The surface covered by this binder lies on the 32 kDa subunit of replication protein A from Dermatophagoides farinae. It consists mainly of a helix with a row of hydrophobic side chains, bordered by loops, a strand and a second helical patch.

Target sequence: MAVSDSDGDKITMANQISSARNIVHVSCSQIARLTNKDNGLVMFRQRIHSIIAIGVVQNIQEFVNRNIYTIDDYTGSSIEVHLYKNDVEDDIDFPIPDVFKTNYLEVIGMARVIDNKSFIVAFRIRVIKNPNEIPTHFLNVIQQSLLLEKRMKVTLKTKDQRKQIAW

Starting binder, 70 residues with three helices: DFFEFPEEIPEESKEAKEELDKRFKELLKRIGLDLSDENIKKVVKWLAKVGNPEFMEELIDKIEELLEEE

Predicted complex (target, then binder):
Amino acid sequence: MAVSDSDGDKITMANQISSARNIVHVSCSQIARLTNKDNGLVMFRQRIHSIIAIGVVQNIQEFVNRNIYTIDDYTGSSIEVHLYKNDVEDDIDFPIPDVFKTNYLEVIGMARVIDNKSFIVAFRIRVIKNPNEIPTHFLNVIQQSLLLEKRMKVTLKTKDQRKQIAW
Amino acid sequence: DFFEFPEEIPEESKEAKEELDKRFKELLKRIGLDLSDENIKKVVKWLAKVGNPEFMEELIDKIEELLEEE
């Protein structure tokens, strides 16, 4: 029997690397429940670095260095989206759109938690003009979560099989 | 309860509707969307109103497909 010297940590790291390249669709409620005890957004033992959220704009606060948009997708919680103008204004391909209350806003960014308050730090926002994107997003939230669960189950089965083979 | 059905529903269809609602809620809980019944109704109503008219059928078909992959 040929036995590989590589251990299960490399398999786990490869799965985390694959997830790091994908932007994961999430609901506002999945972000809203994060607390200081959470070390970033983790779904099914996989760290999620970049997310997409979509919601209805409920409130807009404009500050000198940032804008804060409050969005709600009716999953139980609204969430704040912080867009830092200096970081985004250097990207000429994605200018800051004019956003108004009741617009549907797509947000790409990272989940952050400060003082048990979760929010999104956005590096891109877009006003959605095709409303069919919204139900498509919700289906993607479900499907991508199930895919992450399936990847976790495969990783755990491989780890258990290696332990059973030992000696 | 979560999904709209035709006005006249036979008894067996009511049981199938209740089973679909249960399985959908369990699916949402499984993926970390442990929503109250009220919030599930709100999100489904919102998605059906704003999006594709066939969204309910697509959602049901997708749920059944994913549940079969156990």

Every structure and outcome here is computed rather than measured, with each replacement's effect inferred from a predicted interface. Replacements are always in the binder, and each variant is built on and compared with the current lead, the best design so far.

## Variant 1

Q: Would you expect a variant with p.Phe24His, p.Ile31Leu, p.Val43Leu and p.Leu47Trp to bind more or less avidly than the starting design?

A: Far less avidly, by prediction. Binder Phe24, Val43 and Leu47 originally surround target Phe138, while Ile31 lies against target Ile142, Ser145 and Leu146. The variant has no reliable placement. Reshaping three partners of one ring may spoil the fit, but no single replacement can be blamed.

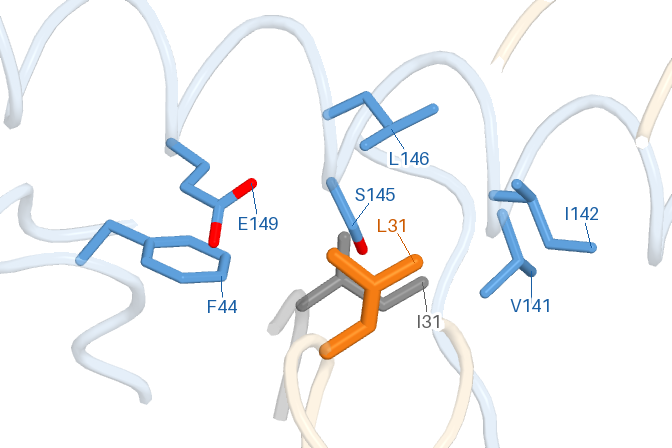
Binder p.Ile31Leu, with the old side chain gray and the new one orange, sits near target Ile142, Ser145 and Leu146 in blue. Here and below, any dashes link polar atoms that lie close in one sampled model; only those that persist from model to model count as bonds in the text.

## Variant 2

Q: With p.Leu33Tyr and p.Gly51Phe, would you call the result a stronger or weaker binder?

A: Much weaker, as modelled, with no dependable pose. In the current lead, Leu33 meets target Gln30, and Gly51 grazes target Asn132 and Pro135. Either loop position may lack room for an aromatic ring.

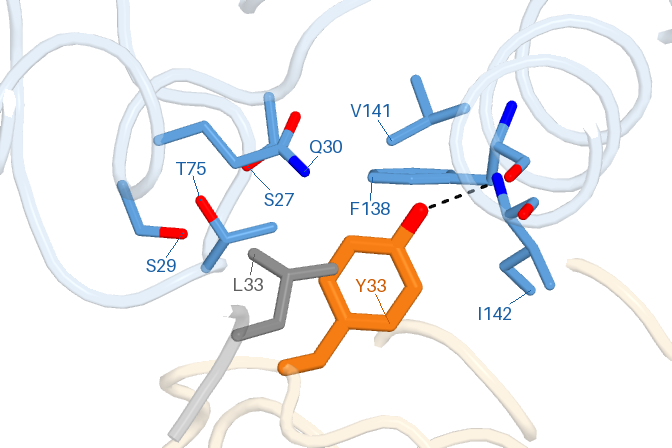
Binder p.Leu33Tyr appears with target Gln30, Phe138 and Val141.

## Variant 3

Q: How does p.Asn39Asp alter the interaction between binder and target?

A: It leaves the predicted interaction about the same, and the current lead stays. Binder Asn39, in helix 2, only brushes target Tyr74, Thr75 and Gly76; aspartate brushes just Tyr74. So light a contact apparently tolerates a negative charge.

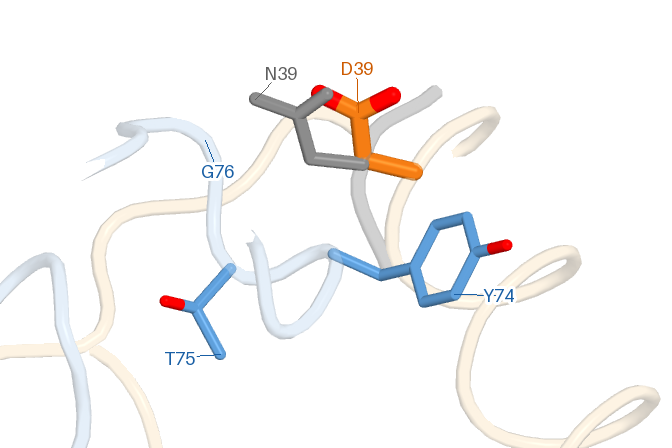
Binder p.Asn39Asp lies beside target Tyr74, Thr75 and Gly76.

## Variant 4

Q: Keep or toss p.Ile31Leu, p.Lys42Arg, p.Val50Ile and p.Gly51Ala?

A: Toss; predicted binding worsens sharply and the placement becomes uncertain. Beforehand, binder Ile31 rests on the target helix and Val50 on target Tyr104 and Ile134, while binder Lys42 and Gly51 make only glancing contact. Conservative replacements still change shape. Two losing variants now share p.Ile31Leu, though neither isolates it.

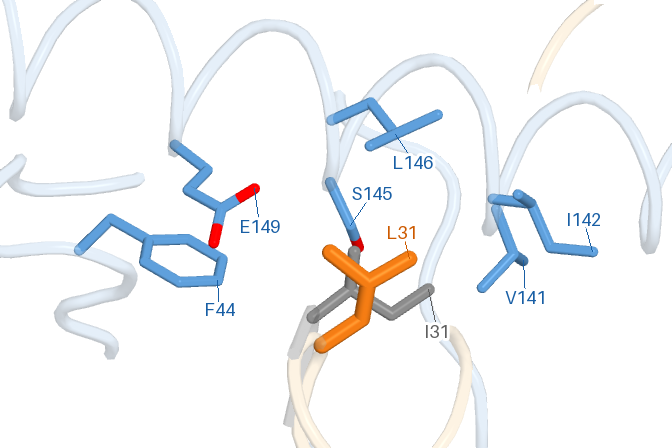
Binder p.Ile31Leu is drawn with target Phe44, Ile142 and Leu146.

## Variant 5

Q: How is binding affected by p.Ile63Val?

A: Negatively, in the prediction. Neither side chain at this helix 3 position touches the target consistently, so the contacts do not explain the loss.

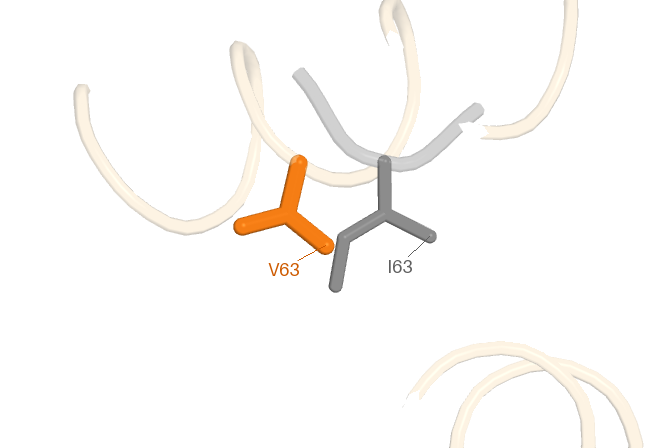
Binder p.Ile63Val has no target residue near enough to draw.

## Variant 6

Q: Does a variant with p.Leu27Tyr, p.Leu33His, p.Asn39Leu and p.Phe55Leu bind more or less avidly than the current lead?

A: Far less avidly, as computed, and without a trustworthy pose. Binder Leu27 normally covers target Ile142 and Leu146, Leu33 meets target Gln30, and Phe55 lies on target Pro135. Adding polar groups or removing the ring against proline could each hurt, but their effects cannot be separated.

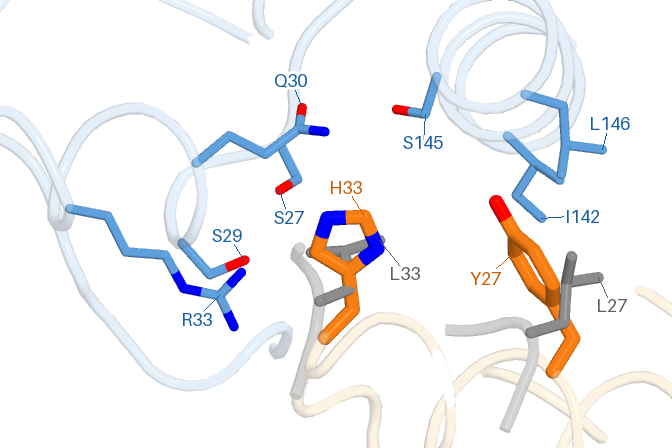
Binder p.Leu33His and p.Leu27Tyr appear with target Gln30, Ile142 and Leu146.

## Variant 7

Q: Would p.Leu33Gln with p.Lys62Ile make a stronger or weaker binder?

A: A much weaker one is predicted, with no settled position on the target. Binder Lys62 only skims target Gln143, whereas Leu33 sits against target Gln30. Suspicion therefore falls on losing the leucine, although it again changes in company.

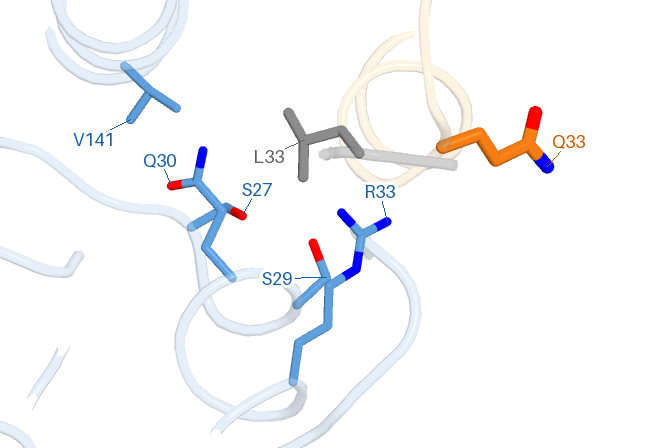
Binder p.Leu33Gln lies near target Gln30, Arg33 and Val141.

## Variant 8

Q: Can you state how p.Ile31Tyr, p.Leu35Tyr, p.Asn39Tyr and p.Trp46Val alter the interaction?

A: The modelled interaction is greatly diminished, leaving no credible pose. Three tyrosines add bulk where the binder meets target Ile142 and Thr75. Meanwhile, a small valine replaces binder Trp46, which spans target Val56, Asp73, Tyr74, Tyr104 and Ile134. Both crowding and lost packing are plausible.

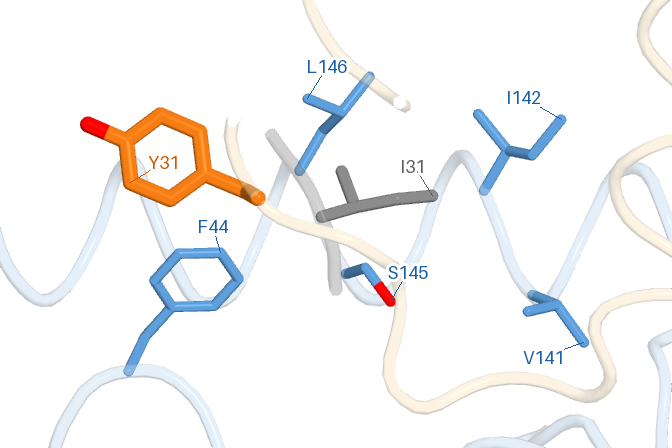
Binder p.Ile31Tyr, with the variant laid onto the earlier pose, appears near target Ile142, Ser145 and Leu146.

## Variant 9

Q: And p.Trp46Tyr alone: keep or toss?

A: Toss; computed binding is far worse, and the binder cannot be placed with confidence. This isolates position 46 in helix 2. Being aromatic is not enough: tyrosine's shape or hydroxyl may suit the patch around target Tyr74, Tyr104 and Ile134 poorly.

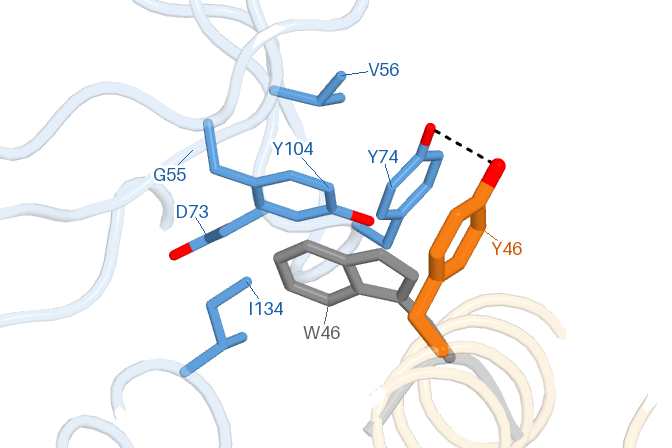
Binder p.Trp46Tyr sits among target Tyr74, Tyr104 and Ile134.

## Variant 10

Q: How does p.Gly32Pro affect binding?

A: Positively, by prediction, and this becomes the current lead. Binder Gly32 offers a backbone hydrogen bond to target Arg33; proline instead nestles against target Phe44, Ser145, Leu146 and Glu149. Its ring adds nonpolar surface and may stiffen the loop.

The neighbours adjust too. Binder Leu33 takes over the backbone bond to target Arg33 and reaches Val141. Binder Leu28 trades target Ile142 for Phe138, while binder Leu27 leaves target Ile142 and Leu146.

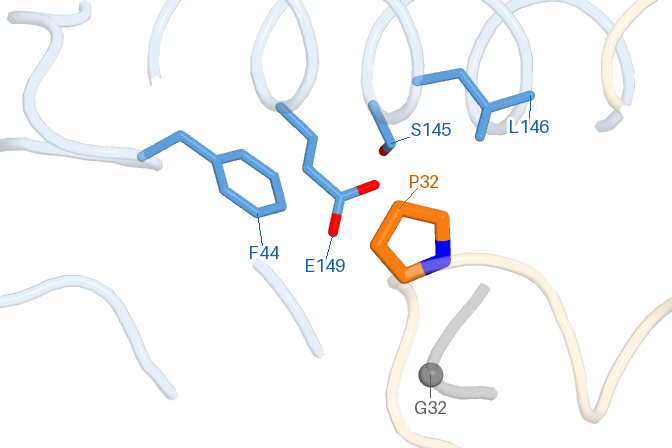
Binder p.Gly32Pro, with the old binder laid onto the new pose, faces target Phe44, Ser145, Leu146 and Glu149.

## Variant 11

Q: With p.Phe3Ser and p.Val43Phe, is the target bound more or less avidly?

A: Less avidly, as modelled. Binder position 3 makes no lasting contact either way. At 43, phenylalanine retains target Thr75 and Phe138 but loses Tyr74. Although binder Trp46 gains target Phe138, binder Leu28, Leu33 and Leu47 each lose packing, suggesting that the larger ring disturbs the surrounding fit.

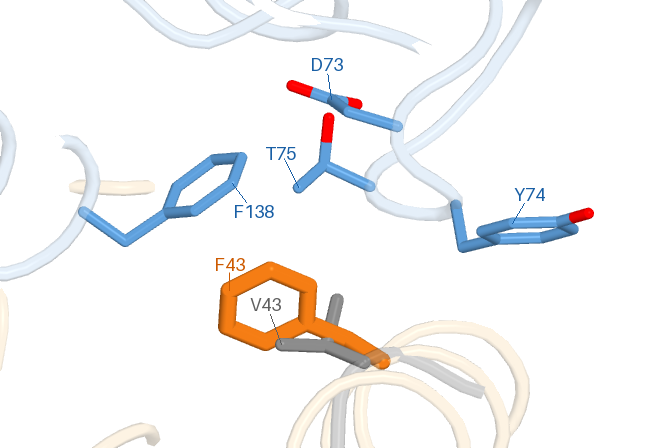
Binder p.Val43Phe is shown with target Tyr74, Thr75 and Phe138.

## Variant 12

Q: If we make p.Asp1Ser, p.Phe3Ser, p.Trp46Met and p.Ala48Phe, is the binder stronger or weaker?

A: Stronger, in the prediction, so all four join Pro32 in the current lead. Of these positions, only 46 steadily touches the target. Methionine keeps target Tyr74 and Tyr104 but gives up Val56, Asp73 and Ile134, and binder Leu66 loses target Leu146. Flexible methionine may adapt where rigid tyrosine cannot, but the contacts do not explain the gain, and no replacement earns sole credit.

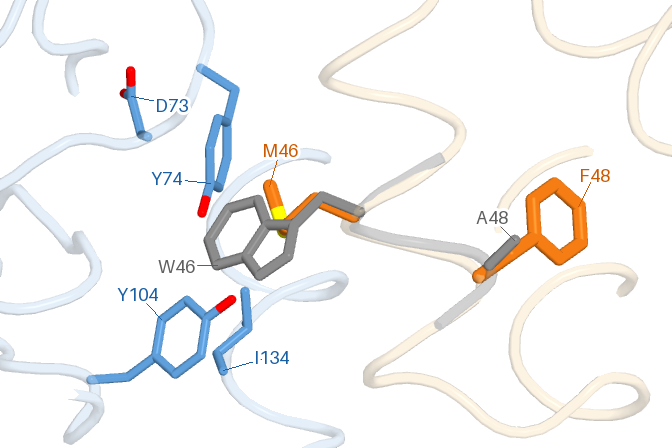
Binder p.Trp46Met and p.Ala48Phe, with the old binder laid onto the new pose, appear with target Tyr74 and Tyr104.

## Variant 13

Q: What does p.Pro6Asp do to the interaction?

A: It leaves the computed interaction essentially unaltered and is not carried forward. Neither proline nor aspartate in this binder loop makes steady contact with the target.

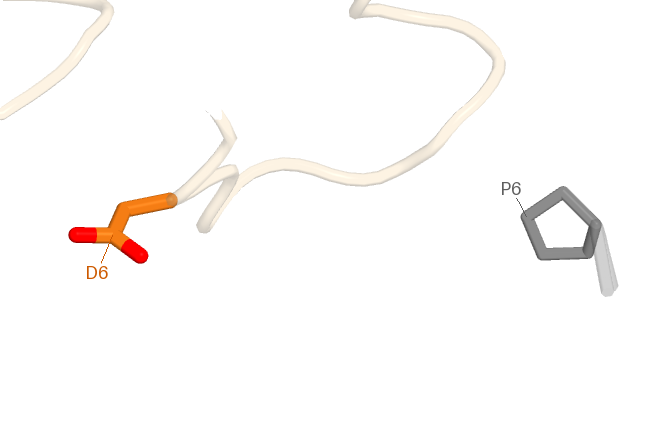
Binder p.Pro6Asp, with the old binder laid onto the new pose, has no target residue within drawing range.

## Variant 14

Q: Would you keep or toss p.Asn39Glu, p.Phe55Asn, p.Leu59Phe and p.Glu65Ser?

A: Toss; binding is predicted to worsen. Binder Glu39 keeps target Thr75 and adds Gly76, Phe59 keeps target Pro135 and Leu139, and position 65 still lacks steady contact. Binder Asn55, however, loses phenylalanine's hold on target Asn132 and Pro135, a plausible but unisolated cause. Binder Leu28, Met46 and Met56 also lose packing, though Leu33 gains target Gln30.

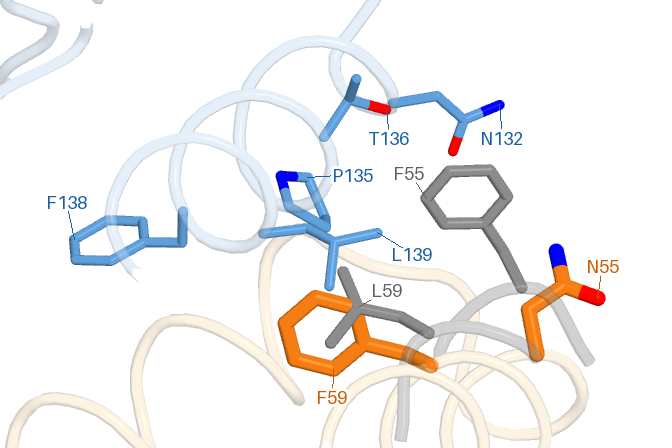
Binder p.Leu59Phe and p.Phe55Asn appear with target Asn132, Pro135 and Leu139.

## Variant 15

Q: How is binding affected by p.Leu33Ser and p.Phe55Met?

A: Very negatively, as modelled, with no reliable arrangement. Small, polar serine probably cannot replace binder Leu33 against target Val141, and methionine lacks the flat ring that Phe55 presents to target Pro135. Either or both may matter.

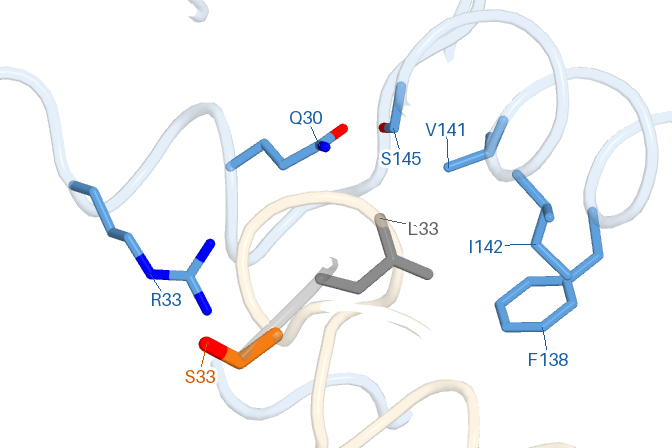
Binder p.Leu33Ser, with the variant laid onto the earlier pose, lies near target Gln30, Arg33 and Val141.

## Variant 16

Q: Can you tell me whether the p.Asp34Arg variant binds more or less avidly?

A: About equally avidly, by prediction, so the current lead stands. Binder Asp34 has a backbone hydrogen bond to target Arg33; arginine instead lies against that residue, bringing two positive charges close. The new packing may offset the repulsion.

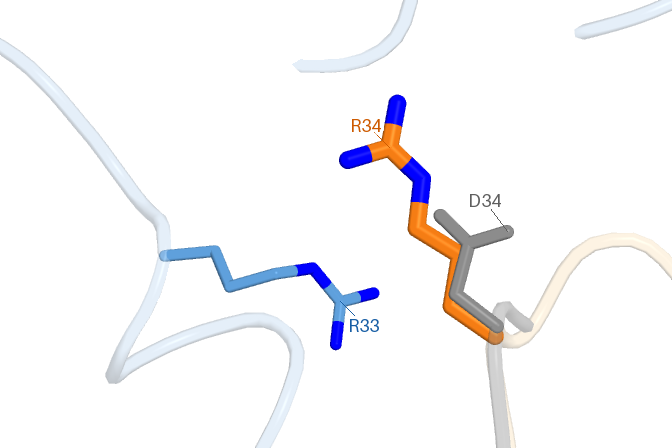
Binder p.Asp34Arg sits beside target Arg33.

## Variant 17

Q: Do p.Pro32Phe, p.Val50Trp, p.Ile63Ala and p.Glu69Asp give a stronger or weaker binder?

A: Much weaker, as computed, and the pose shifts. Binder Phe32 leaves proline's site at target Phe44, Leu146 and Glu149 for Ser27, Gln30 and Val141. Binder Trp50 loses target Tyr104 and Ile134 while gaining Pro131. Binder Ile63, by now resting on target Leu139 and Ile142, becomes an alanine that merely grazes Leu146. New salt bridges, from binder Asp69 to target Lys150 and binder Asp34 to target Arg33, apparently cannot repay the disrupted packing.

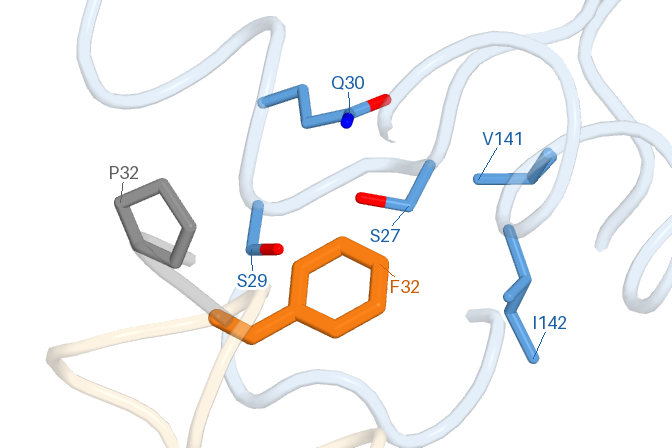
Binder p.Pro32Phe, with the old binder laid onto the new pose, appears with target Ser27, Gln30 and Val141.

## Variant 18

Q: How do p.Leu28Phe, p.Leu33Ile, p.Val50Ile and p.Lys62Trp alter the interaction?

A: The predicted interaction is greatly diminished, and no convincing pose emerges. In the current lead, these positions touch target Phe138, Val141, the Tyr104 patch and Leu139, respectively. Every newcomer is hydrophobic, so size and branching seem to matter too, though the culprit is unknown.

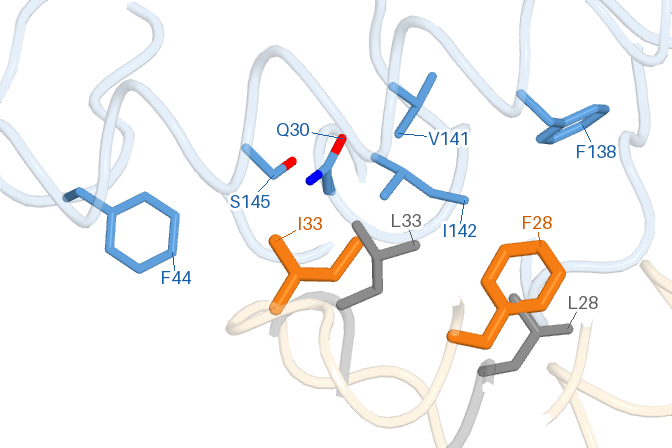
Binder p.Leu33Ile and p.Leu28Phe are drawn with target Phe138, Val141 and Ile142.

## Variant 19

Q: Keep or toss p.Ile31Val with p.Leu59Val?

A: Keep; predicted binding improves, and both enter the current lead. Binder Val31 holds target Ile142 as isoleucine does, while Val59 only skims target Pro135 and Leu139, where leucine sits closely. Smaller side chains might let their neighbours settle, but the contacts show no clear cause, and neither replacement is tested alone.

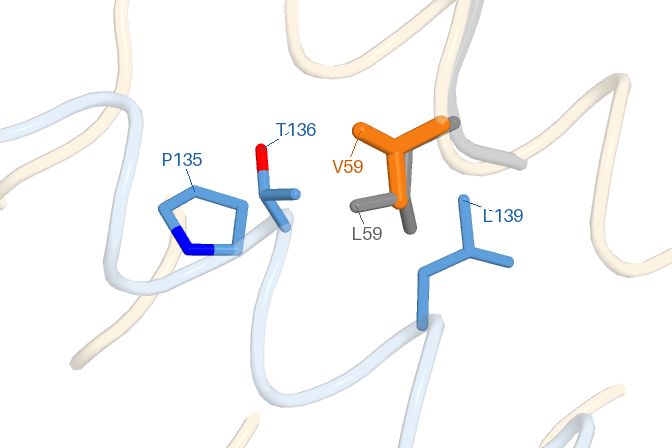
Binder p.Leu59Val lies near target Pro135, Thr136 and Leu139.

## The resulting design

Variant 19 is the best overall, with a confidently modelled interface and predicted binding far better than the starting design's. It carries p.Asp1Ser, p.Phe3Ser, p.Ile31Val, p.Gly32Pro, p.Trp46Met, p.Ala48Phe and p.Leu59Val.

Final sequence: SFSEFPEEIPEESKEAKEELDKRFKELLKRVPLDLSDENIKKVVKMLFKVGNPEFMEEVIDKIEELLEEE

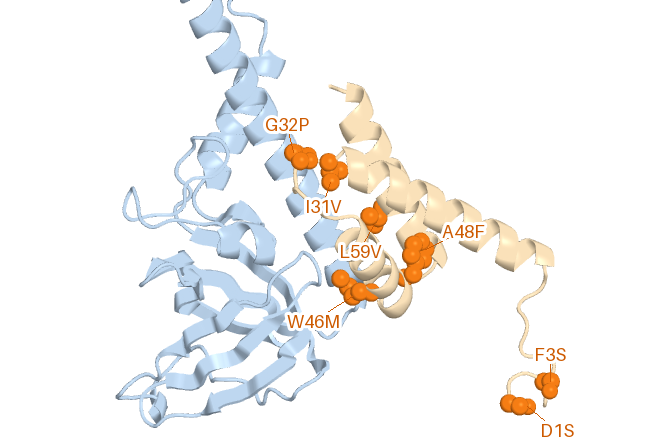
The whole final complex shows the target in pale blue, the binder in pale orange and the side chains that differ from the start as orange spheres.

What, then, does this target want? In the binder's loop after helix 1, the predictions favor proline at 32 against target Phe44 and Leu146, the only gain traced to a single replacement. Around it they favor compact hydrophobic side chains: Leu28 on target Phe138, Val31 on target Ile142 and Leu33 on target Val141. Every variant replacing Leu33 fares far worse, although each carries other changes.

In helix 2, they favor aliphatic Val43, Leu47 and Val50 over the surface formed by target Tyr74, Tyr104, Ile134 and Phe138, with methionine or tryptophan at binder position 46. In helix 3, they favor aromatic Phe55 on target Pro135, and isoleucine over valine at 63, which ends up on target Ile142.

The predictions argue against tyrosine at binder position 46 and, less certainly because the replacements come in groups, against large rings at 32, 43 and 50 or polar residues at 33 and 55. Charge changes at 34 and 39 make little difference on their own, so well-fitted nonpolar packing appears to matter most.